The target is a sulfate transporter from Stenomitos frigidus.

Target sequence: MVIKIFKPVGILDRIQAKKLHLEVDNAIKAGSKIALIDMQAVTLIDSSALGELVVLLKAIRTKDGKLCFCSVGQQPKMVFELTGMEKVFHIFSDQEAFHQHQIAINPEHHLLR

Starting minibinder sequence: SDELIELLEEAAEILEIIKDLIDEMEDEDEDEKIRKVFDFVSDNVSNPKLARIVFTTILEMLQ

This is the structural model for those sequences.
């Protein structure tokens, strides 16, 4: 299963969320099935990004892809909890936790290196 | 319990406004409707408990 990792930086606002959406869409078109958004460098989600994140989720689900997040800091975590997005997003503590989960659900896939 | 009922009643009023807004946007694509609805809630609902009820209801409707 092909995984693409994206690492947005700073404030995730409407413009940055649209840019992220385009990058994810391009990766899915190129054959990726899982988009992992590493939020380690994101300090703030602006409310203007919320609709775009939902549009991104809808788009990736339409293509049988999976949208995941990891390393979600304090402010972005509060935004996800306020909006209930933690109920619809797959959120991991960091990239290692994500990879361990992928191994647990499909151990033979990771032996094809 | 009285607090929860009041929040649910307020959320129902807001969701009815959102329904009217969506109906006014019948010619717009669905993604733009989603963006505008989330902007509306962010801009107009300041009570975090109320906002959470409204956002989660919208998210459930989209799934």
């Amino acid at each position: 299963m092909v995984i693409k990792i994206f690492k947005p930086v700073g404030i995730l606002d409407r413009i940055q969320a649209k840019k992220l959406h385009l990058e994810v869409d391009n990766a899915i078109k190129a054959g990726s099935k899982i988009a992992l958004i590493d939020m380690q460098a994101v300090t703030l989600i602006d409310s203007s990004a919320l609709g775009e994140l939902v549009v991104l989720l809808k788009a990736i689900r339409t293509k049988d892809g999976k949208l995941c997040f990891c390393s979600v800091g304090q402010q972005p975590k509060m935004v996800f909890e306020l909006t209930g997005m933690e109920k619809v997003f797959h959120i991991f503590s960091d990239q290692e936790a994500f990879h361990q989960h992928q191994i647990a659900i499909n151990p033979e896939h990771h032996l094809l290196r | 319990s009285d607090e929860l009922i009041e929040l649910l009643e307020e959320a129902a009023e807001i969701l009815e406004i959102i329904k009217d807004l969506i109906d006014e946007m019948e010619d717009e694509d669905e993604d733009e409707k989603i963006r505008k609805v989330f902007d509306f809630v962010s801009d107009n609902v300041s009570n975090p408990k109320l906002a959470r009820i409204v956002f989660t209801t919208i998210l459930e409707m989209l799934q």

All structures and binding outcomes here come from a model, and none has been measured.

## Round 1

In the binder, E30 grazes target K58, R35 pairs with target E52, D39 pairs with target R14, and L59 rests on target V54, G84 and M85. What does E30→R + R35→E + D39→P + L59→A do?

Prediction: The variant ranks far lower than the start, which remains the working design. The model cannot place it reliably. Lost salt bridges, a proline inside helix 2 and a smaller hydrophobic side chain could each contribute.

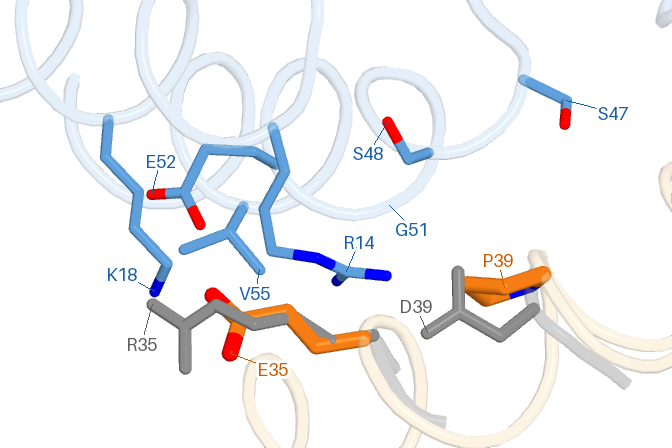
R35→E + D39→P, overlaid on the earlier pose near target R14, K18 and E52, with old side chains gray, new ones orange and target residues blue. In every panel, a dashed line is a polar contact in that particular model; the text follows the consensus of the predictions, so the two can differ.

## Round 2

Binder F38 lies against target L50, G51, V54 and M85, while E30, P48 and Q63 make only glancing contacts. How does E30→Q + F38→W + P48→A + Q63→M fare?

Prediction: It scores far below the working design, with no dependable pose. Target G51 has no side chain, which may leave a hollow that accommodates phenylalanine but not tryptophan, though the other changes may matter too.

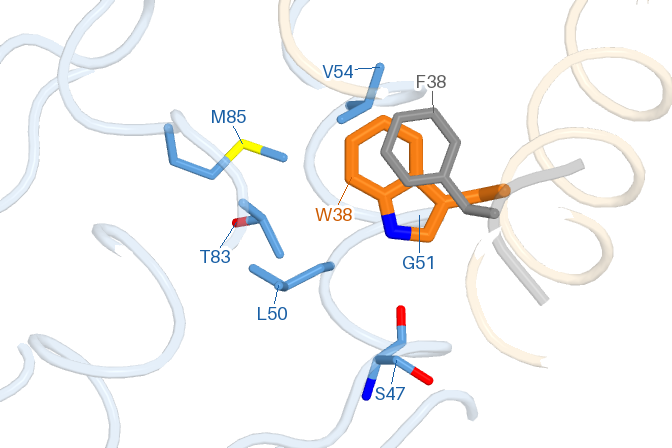
F38→W beside target L50, G51, V54 and M85.

## Round 3

Binder R52 hydrogen-bonds to the backbone of target E81, touches target L82 and forms a salt bridge with target E86. Binder F38 covers target G51, D39 pairs with target R14, and L62 brushes target V54. What follows from F38→L + D39→N + R52→Y + L62→S?

Prediction: The modelled interaction gets much weaker, and no clear binding position emerges. A plausible cause is losing charge pairs on both contacting helices along with the ring at position 38.

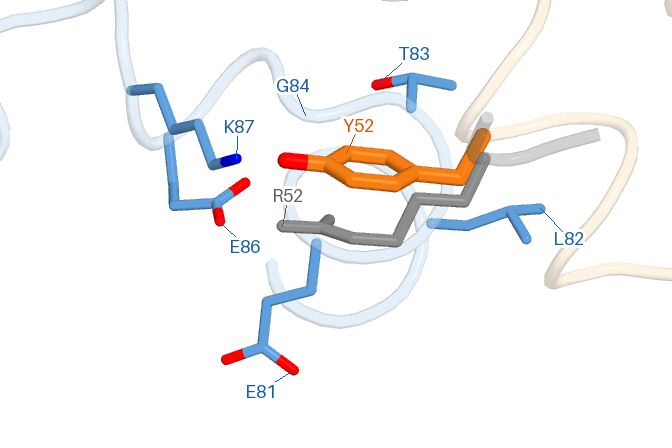
R52→Y, overlaid on the earlier pose near target E81, L82 and E86.

## Round 4

Binder F55 sits against target T83, and E30 just reaches target K58. What is the effect of E30→D + F55→L?

Prediction: The pair is predicted to weaken binding greatly, leaving no trustworthy contacts to explain why. Aspartate is a poorer helix former than glutamate and might unsettle helix 2, but neither change is tested alone.

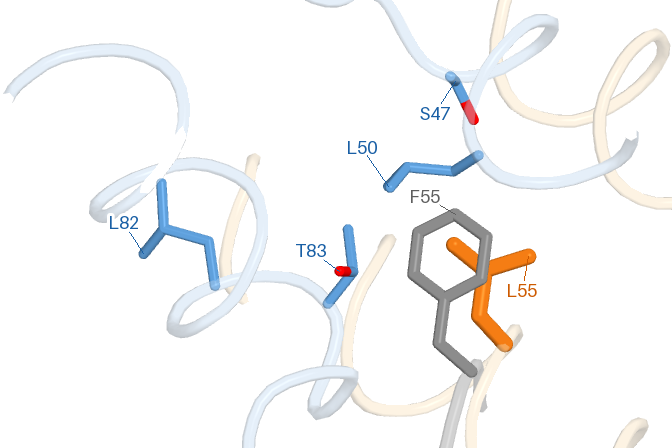
F55→L near target L82 and T83.

## Round 5

Besides pairing with target E52, binder R35 leans on target V55 and lies near the like charge of target K18. Binder L59 meets target V54, G84 and M85. Where does R35→K + L59→A rank?

Prediction: Far lower than the working design, and its placement is uncertain. Lysine keeps the charge, so suspicion falls on the hydrophobic surface lost with alanine, although arginine's reach may also count.

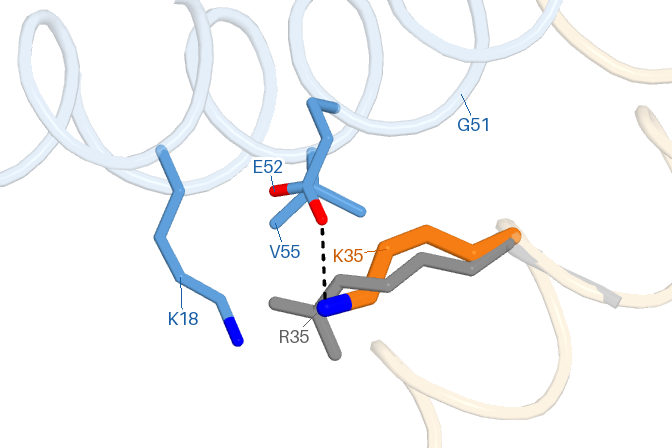
R35→K near target K18, E52 and V55.

## Round 6

Binder F38 and L59 share target V54 and M85, R52 engages target E81, L82 and E86, and L62 skims target V54. What happens with F38→L + R52→L + L59→I + L62→T?

Prediction: This set scores far below the working design and finds no convincing pose. Leucine cannot make arginine's polar bonds, and the altered shapes at 38 and 59 may fit the hydrophobic surface less well.

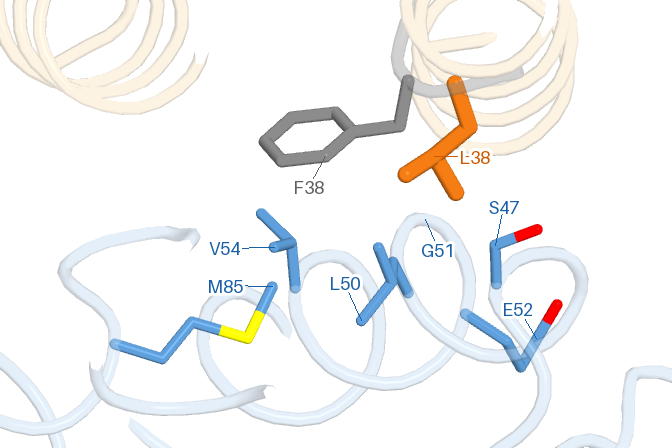
F38→L, overlaid on the earlier pose near target L50, G51, V54 and M85.

## Round 7

Binder R35 and R52 pair with target E52 and E86 respectively, while binder F38 and L59 both contact target V54. How does R35→E + F38→W + R52→H + L59→I compare?

Prediction: Binding is predicted to weaken sharply, and the arrangement of the complex is unresolved. Glutamate at 35 would face a like charge, and histidine is shorter than arginine and mostly neutral, so both salt bridges probably disappear.

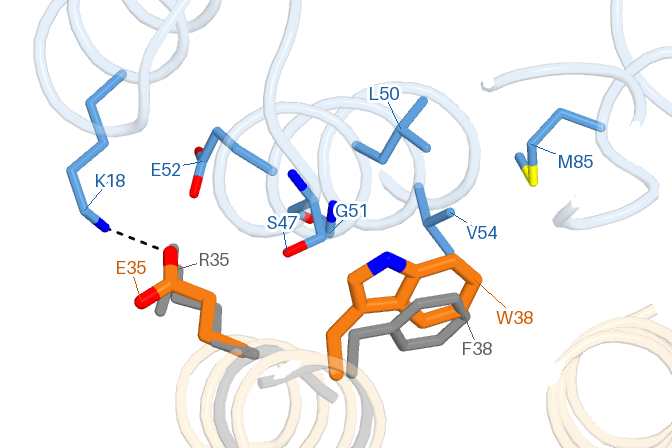
F38→W + R35→E near target K18, G51, E52 and M85.

## Round 8

Binder L8 and L15, in helix 1, have no persistent target contact. Binder S42 in helix 2 grazes target S47 and L50, and the terminal Q63 grazes target R61 and V88. What does L8→E + L15→M + S42→M + Q63→L do?

Prediction: It ranks higher and becomes the working design. M42 now nestles against target S47 and L50, and L63 against target L57, R61 and V88, although binder R35 loses its packing with target V55. Fuller hydrophobic contact at these two sites is the likely benefit, but an indirect effect from helix 1 cannot be excluded.

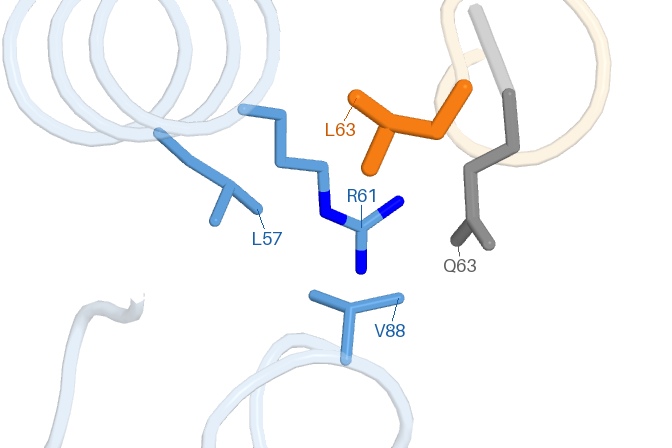
Q63→L beside target L57, R61 and V88.

## Round 9

In helix 3, binder F55 rests on target T83 and L62 lightly touches target V54. How does F55→L + L62→V fare?

Prediction: The modelled interaction gets stronger, and both changes join the working design. L55 keeps the contact with target T83, and V62 brushes target V54 and K58. Elsewhere, binder I34, R35 and M42 gain packing against target K58, V55 and T83 respectively, so smaller side chains may let helix 2 settle closer. F55→L is also part of the large drop in round 4, which suggests that the accompanying change or the surroundings, perhaps M42, decide the result.

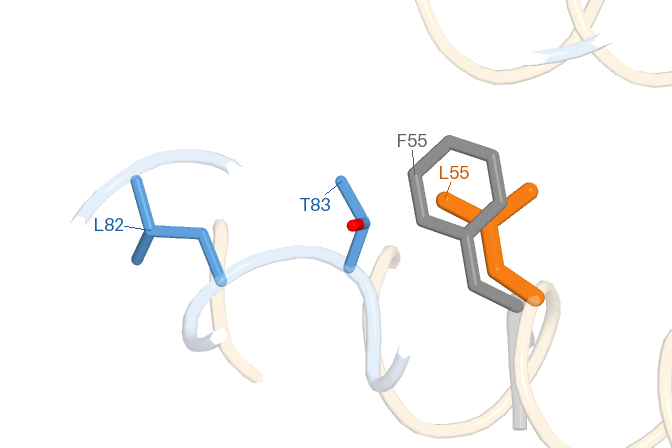
F55→L beside target L82 and T83.

## Round 10

Binder D31 touches target V55 and pairs with target K58, which binder E30 grazes. Binder R52 pairs with target E86, and L63 now lies on target L57, K58 and V88. What comes of E30→R + D31→S + R52→D + L63→E?

Prediction: The variant ranks far lower, with no reliable placement. It probably gives up salt bridges, brings like charges together and puts a carboxylate on a largely hydrophobic patch.

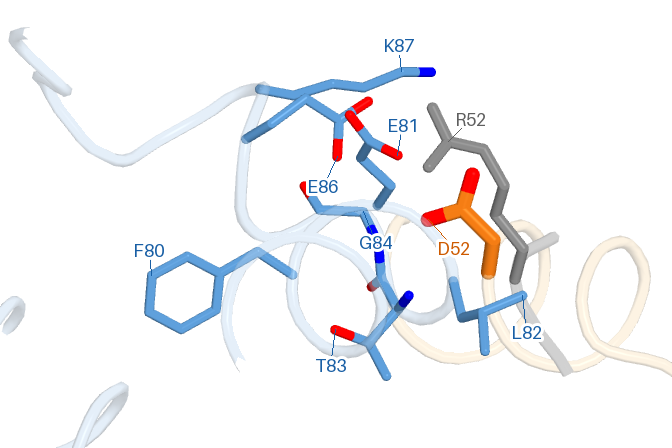
R52→D, overlaid on the earlier pose near target E81, E86 and K87.

## Round 11

Neither binder E6 in helix 1 nor A51 in helix 3 contacts the target consistently. What is the effect of E6→R + A51→L?

Prediction: It scores about level with the working design and is not kept. L51 reaches target L82, but binder R52 loses its packing there and L59 loses target V88. The gain and the losses may cancel.

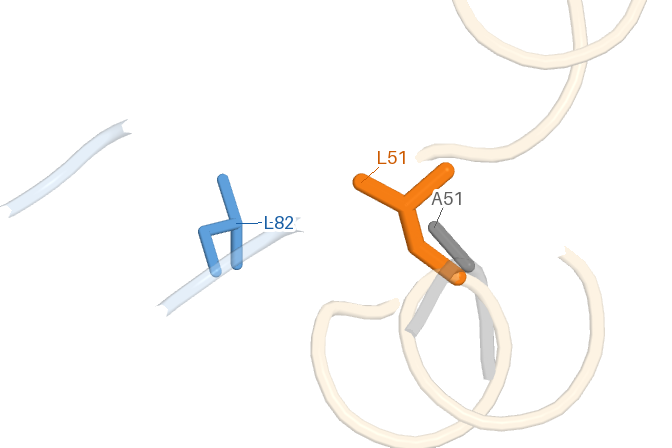
A51→L beside target L82.

## Round 12

Binder D23 in helix 1 and D27 in the following loop make no lasting contact with the target. Where does D23→E + D27→G rank?

Prediction: About the same, so the working design stays. Neither new residue engages the target, which probably explains the tolerance.

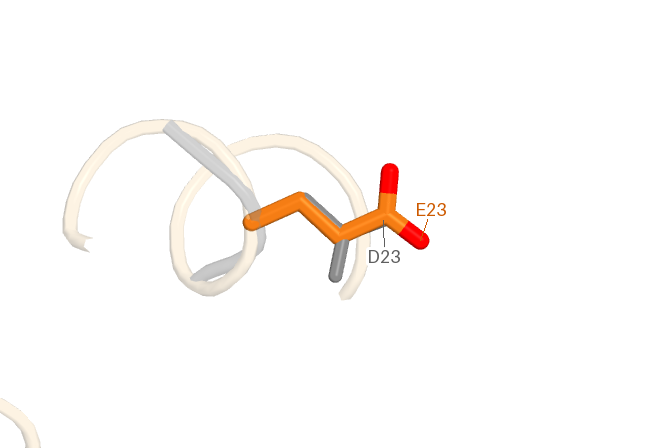
D23→E, with no target residue close enough to draw.

## Round 13

Binder R52 contacts target E81, L82 and E86 and sits close to the positive target K87. Binder L63 covers target L57, K58 and V88. What happens with R52→E + L63→I?

Prediction: The pair is predicted to weaken binding. The new glutamate keeps target L82 and pairs with target K87, but lacks the bonds to target E81 and E86. I63 trades target V88 for target R61. The new salt bridge apparently does not repay the combined losses.

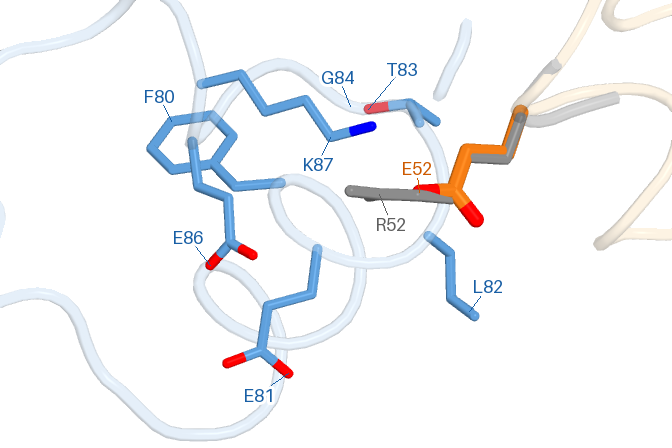
R52→E near target E81, L82, E86 and K87.

## Round 14

Binder I34 fits against target V54, V55 and K58, and R52 bonds to target E81 and E86. How does I34→Y + R52→Y compare?

Prediction: It scores far below the working design, and the model settles on no pose. Tyrosine may be too bulky at 34, and at 52 it lacks the charge for a salt bridge.

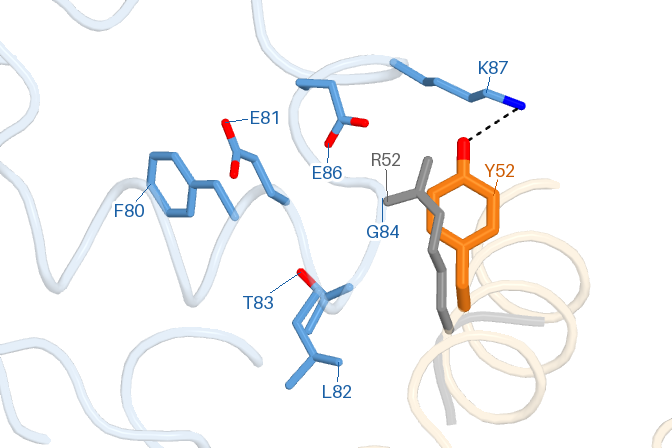
R52→Y near target E81, L82 and E86.

## Round 15

Binder D39 forms a salt bridge with target R14, and T56 lies against target G84. What does D39→E + T56→S do?

Prediction: The modelled interaction gets much weaker. E39 keeps the salt bridge, while S56 leaves target G84 and only skims target K87. Binder R52 loses packing with target L82, and R35 gains it with target E52. Threonine's methyl group may help seat helix 3, but these modest shifts do not fully explain so large a drop.

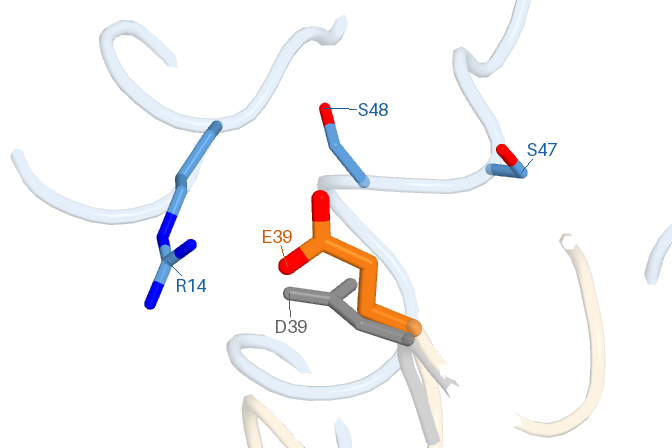
D39→E near target R14, S47 and S48.

## Round 16

Binder P48 just touches target L82, which binder R52 rests on while bonding to target E81 and E86. What follows from P48→I + R52→K?

Prediction: The ranking hardly moves, and the changes are not carried forward. I48 presses against target L82, while K52 preserves arginine's hydrogen bond, packing and salt bridge. A long, positive side chain seems to be what position 52 needs, though I48 could be masking a cost.

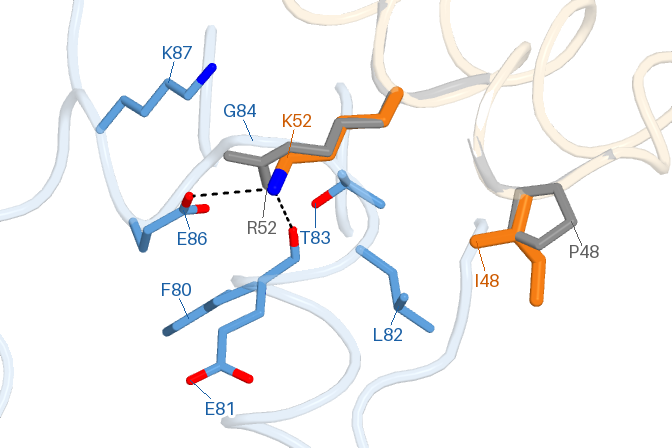
R52→K + P48→I near target E81, L82 and E86.

## Round 17

Binder D31 and R35 pair with target K58 and E52 respectively, F38 covers the patch around target G51, and L59 touches target V54 and V88. How does D31→R + R35→Y + F38→A + L59→V fare?

Prediction: It ranks far lower, without a credible pose. Likely reasons include repulsion between R31 and target K58, lost salt bridges and gaps in the hydrophobic centre.

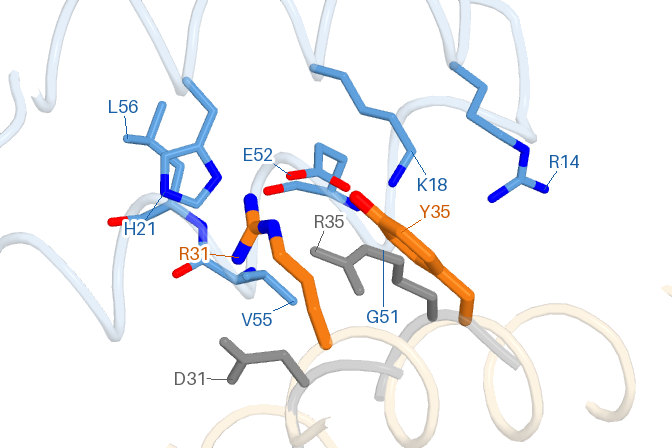
R35→Y + D31→R, overlaid on the earlier pose near target K18, E52 and V55.

## Round 18

Binder R35 and D39 pair with target E52 and R14 respectively, F38 contacts target L50, G51, V54 and M85, and P48 grazes target L82. What is the effect of R35→W + F38→L + D39→S + P48→G?

Prediction: The variant scores below the working design. W35 spreads over target R14, S48, G51 and E52 and hydrogen-bonds to the backbone of target S48. S39 makes no stable contact, but binder E32 picks up target R14. L38 retains only target G51 and V54, and binder I34, M42 and R52 each lose some packing. The new contacts may only partly offset a looser centre.

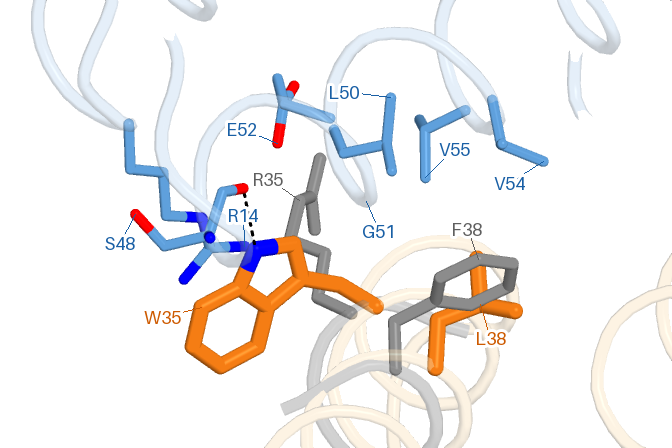
R35→W + F38→L near target R14, S48, G51, E52 and V54.

## The final design

The best design is the one from round 9, carrying L8→E + L15→M + S42→M + F55→L + L62→V + Q63→L. It ranks far higher than the start, and its interface is predicted with confidence.

Final sequence: SDELIELEEEAAEIMEIIKDLIDEMEDEDEDEKIRKVFDFVMDNVSNPKLARIVLTTILEMVL

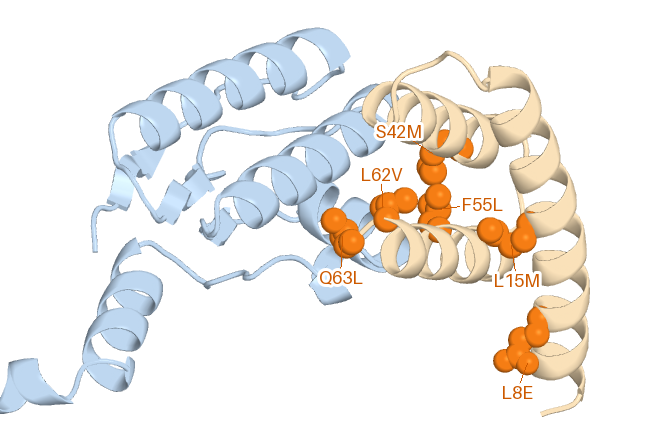
The final complex, with the target pale blue, the binder pale orange and side chains that differ from the start as orange spheres.

## What this target wants

The predictions favor a hydrophobic centre built from binder helices 2 and 3. F38 covers target L50, G51, V54 and M85, with I34 and L59 joining it around target V54 and T56 resting on target G84. The higher-ranking designs extend this surface with methionine at 42, against target S47 and L50, and leucine at 63, against target L57 and V88. In that setting, the smaller L55 and V62 are favored as a pair.

Around the centre, the predictions favor matched charges: binder D31 with target K58, binder R35 with target E52, binder D39 with target R14, and arginine or perhaps lysine at binder position 52 with target E86 and the backbone of target E81.

Every round combines changes, so the preference at any one position is an inference. On that evidence, the predictions argue against removing or reversing these charges, resizing F38, enlarging I34, or replacing L59 with alanine, valine or isoleucine. Even a conservative pair such as D39→E + T56→S is predicted to weaken binding greatly.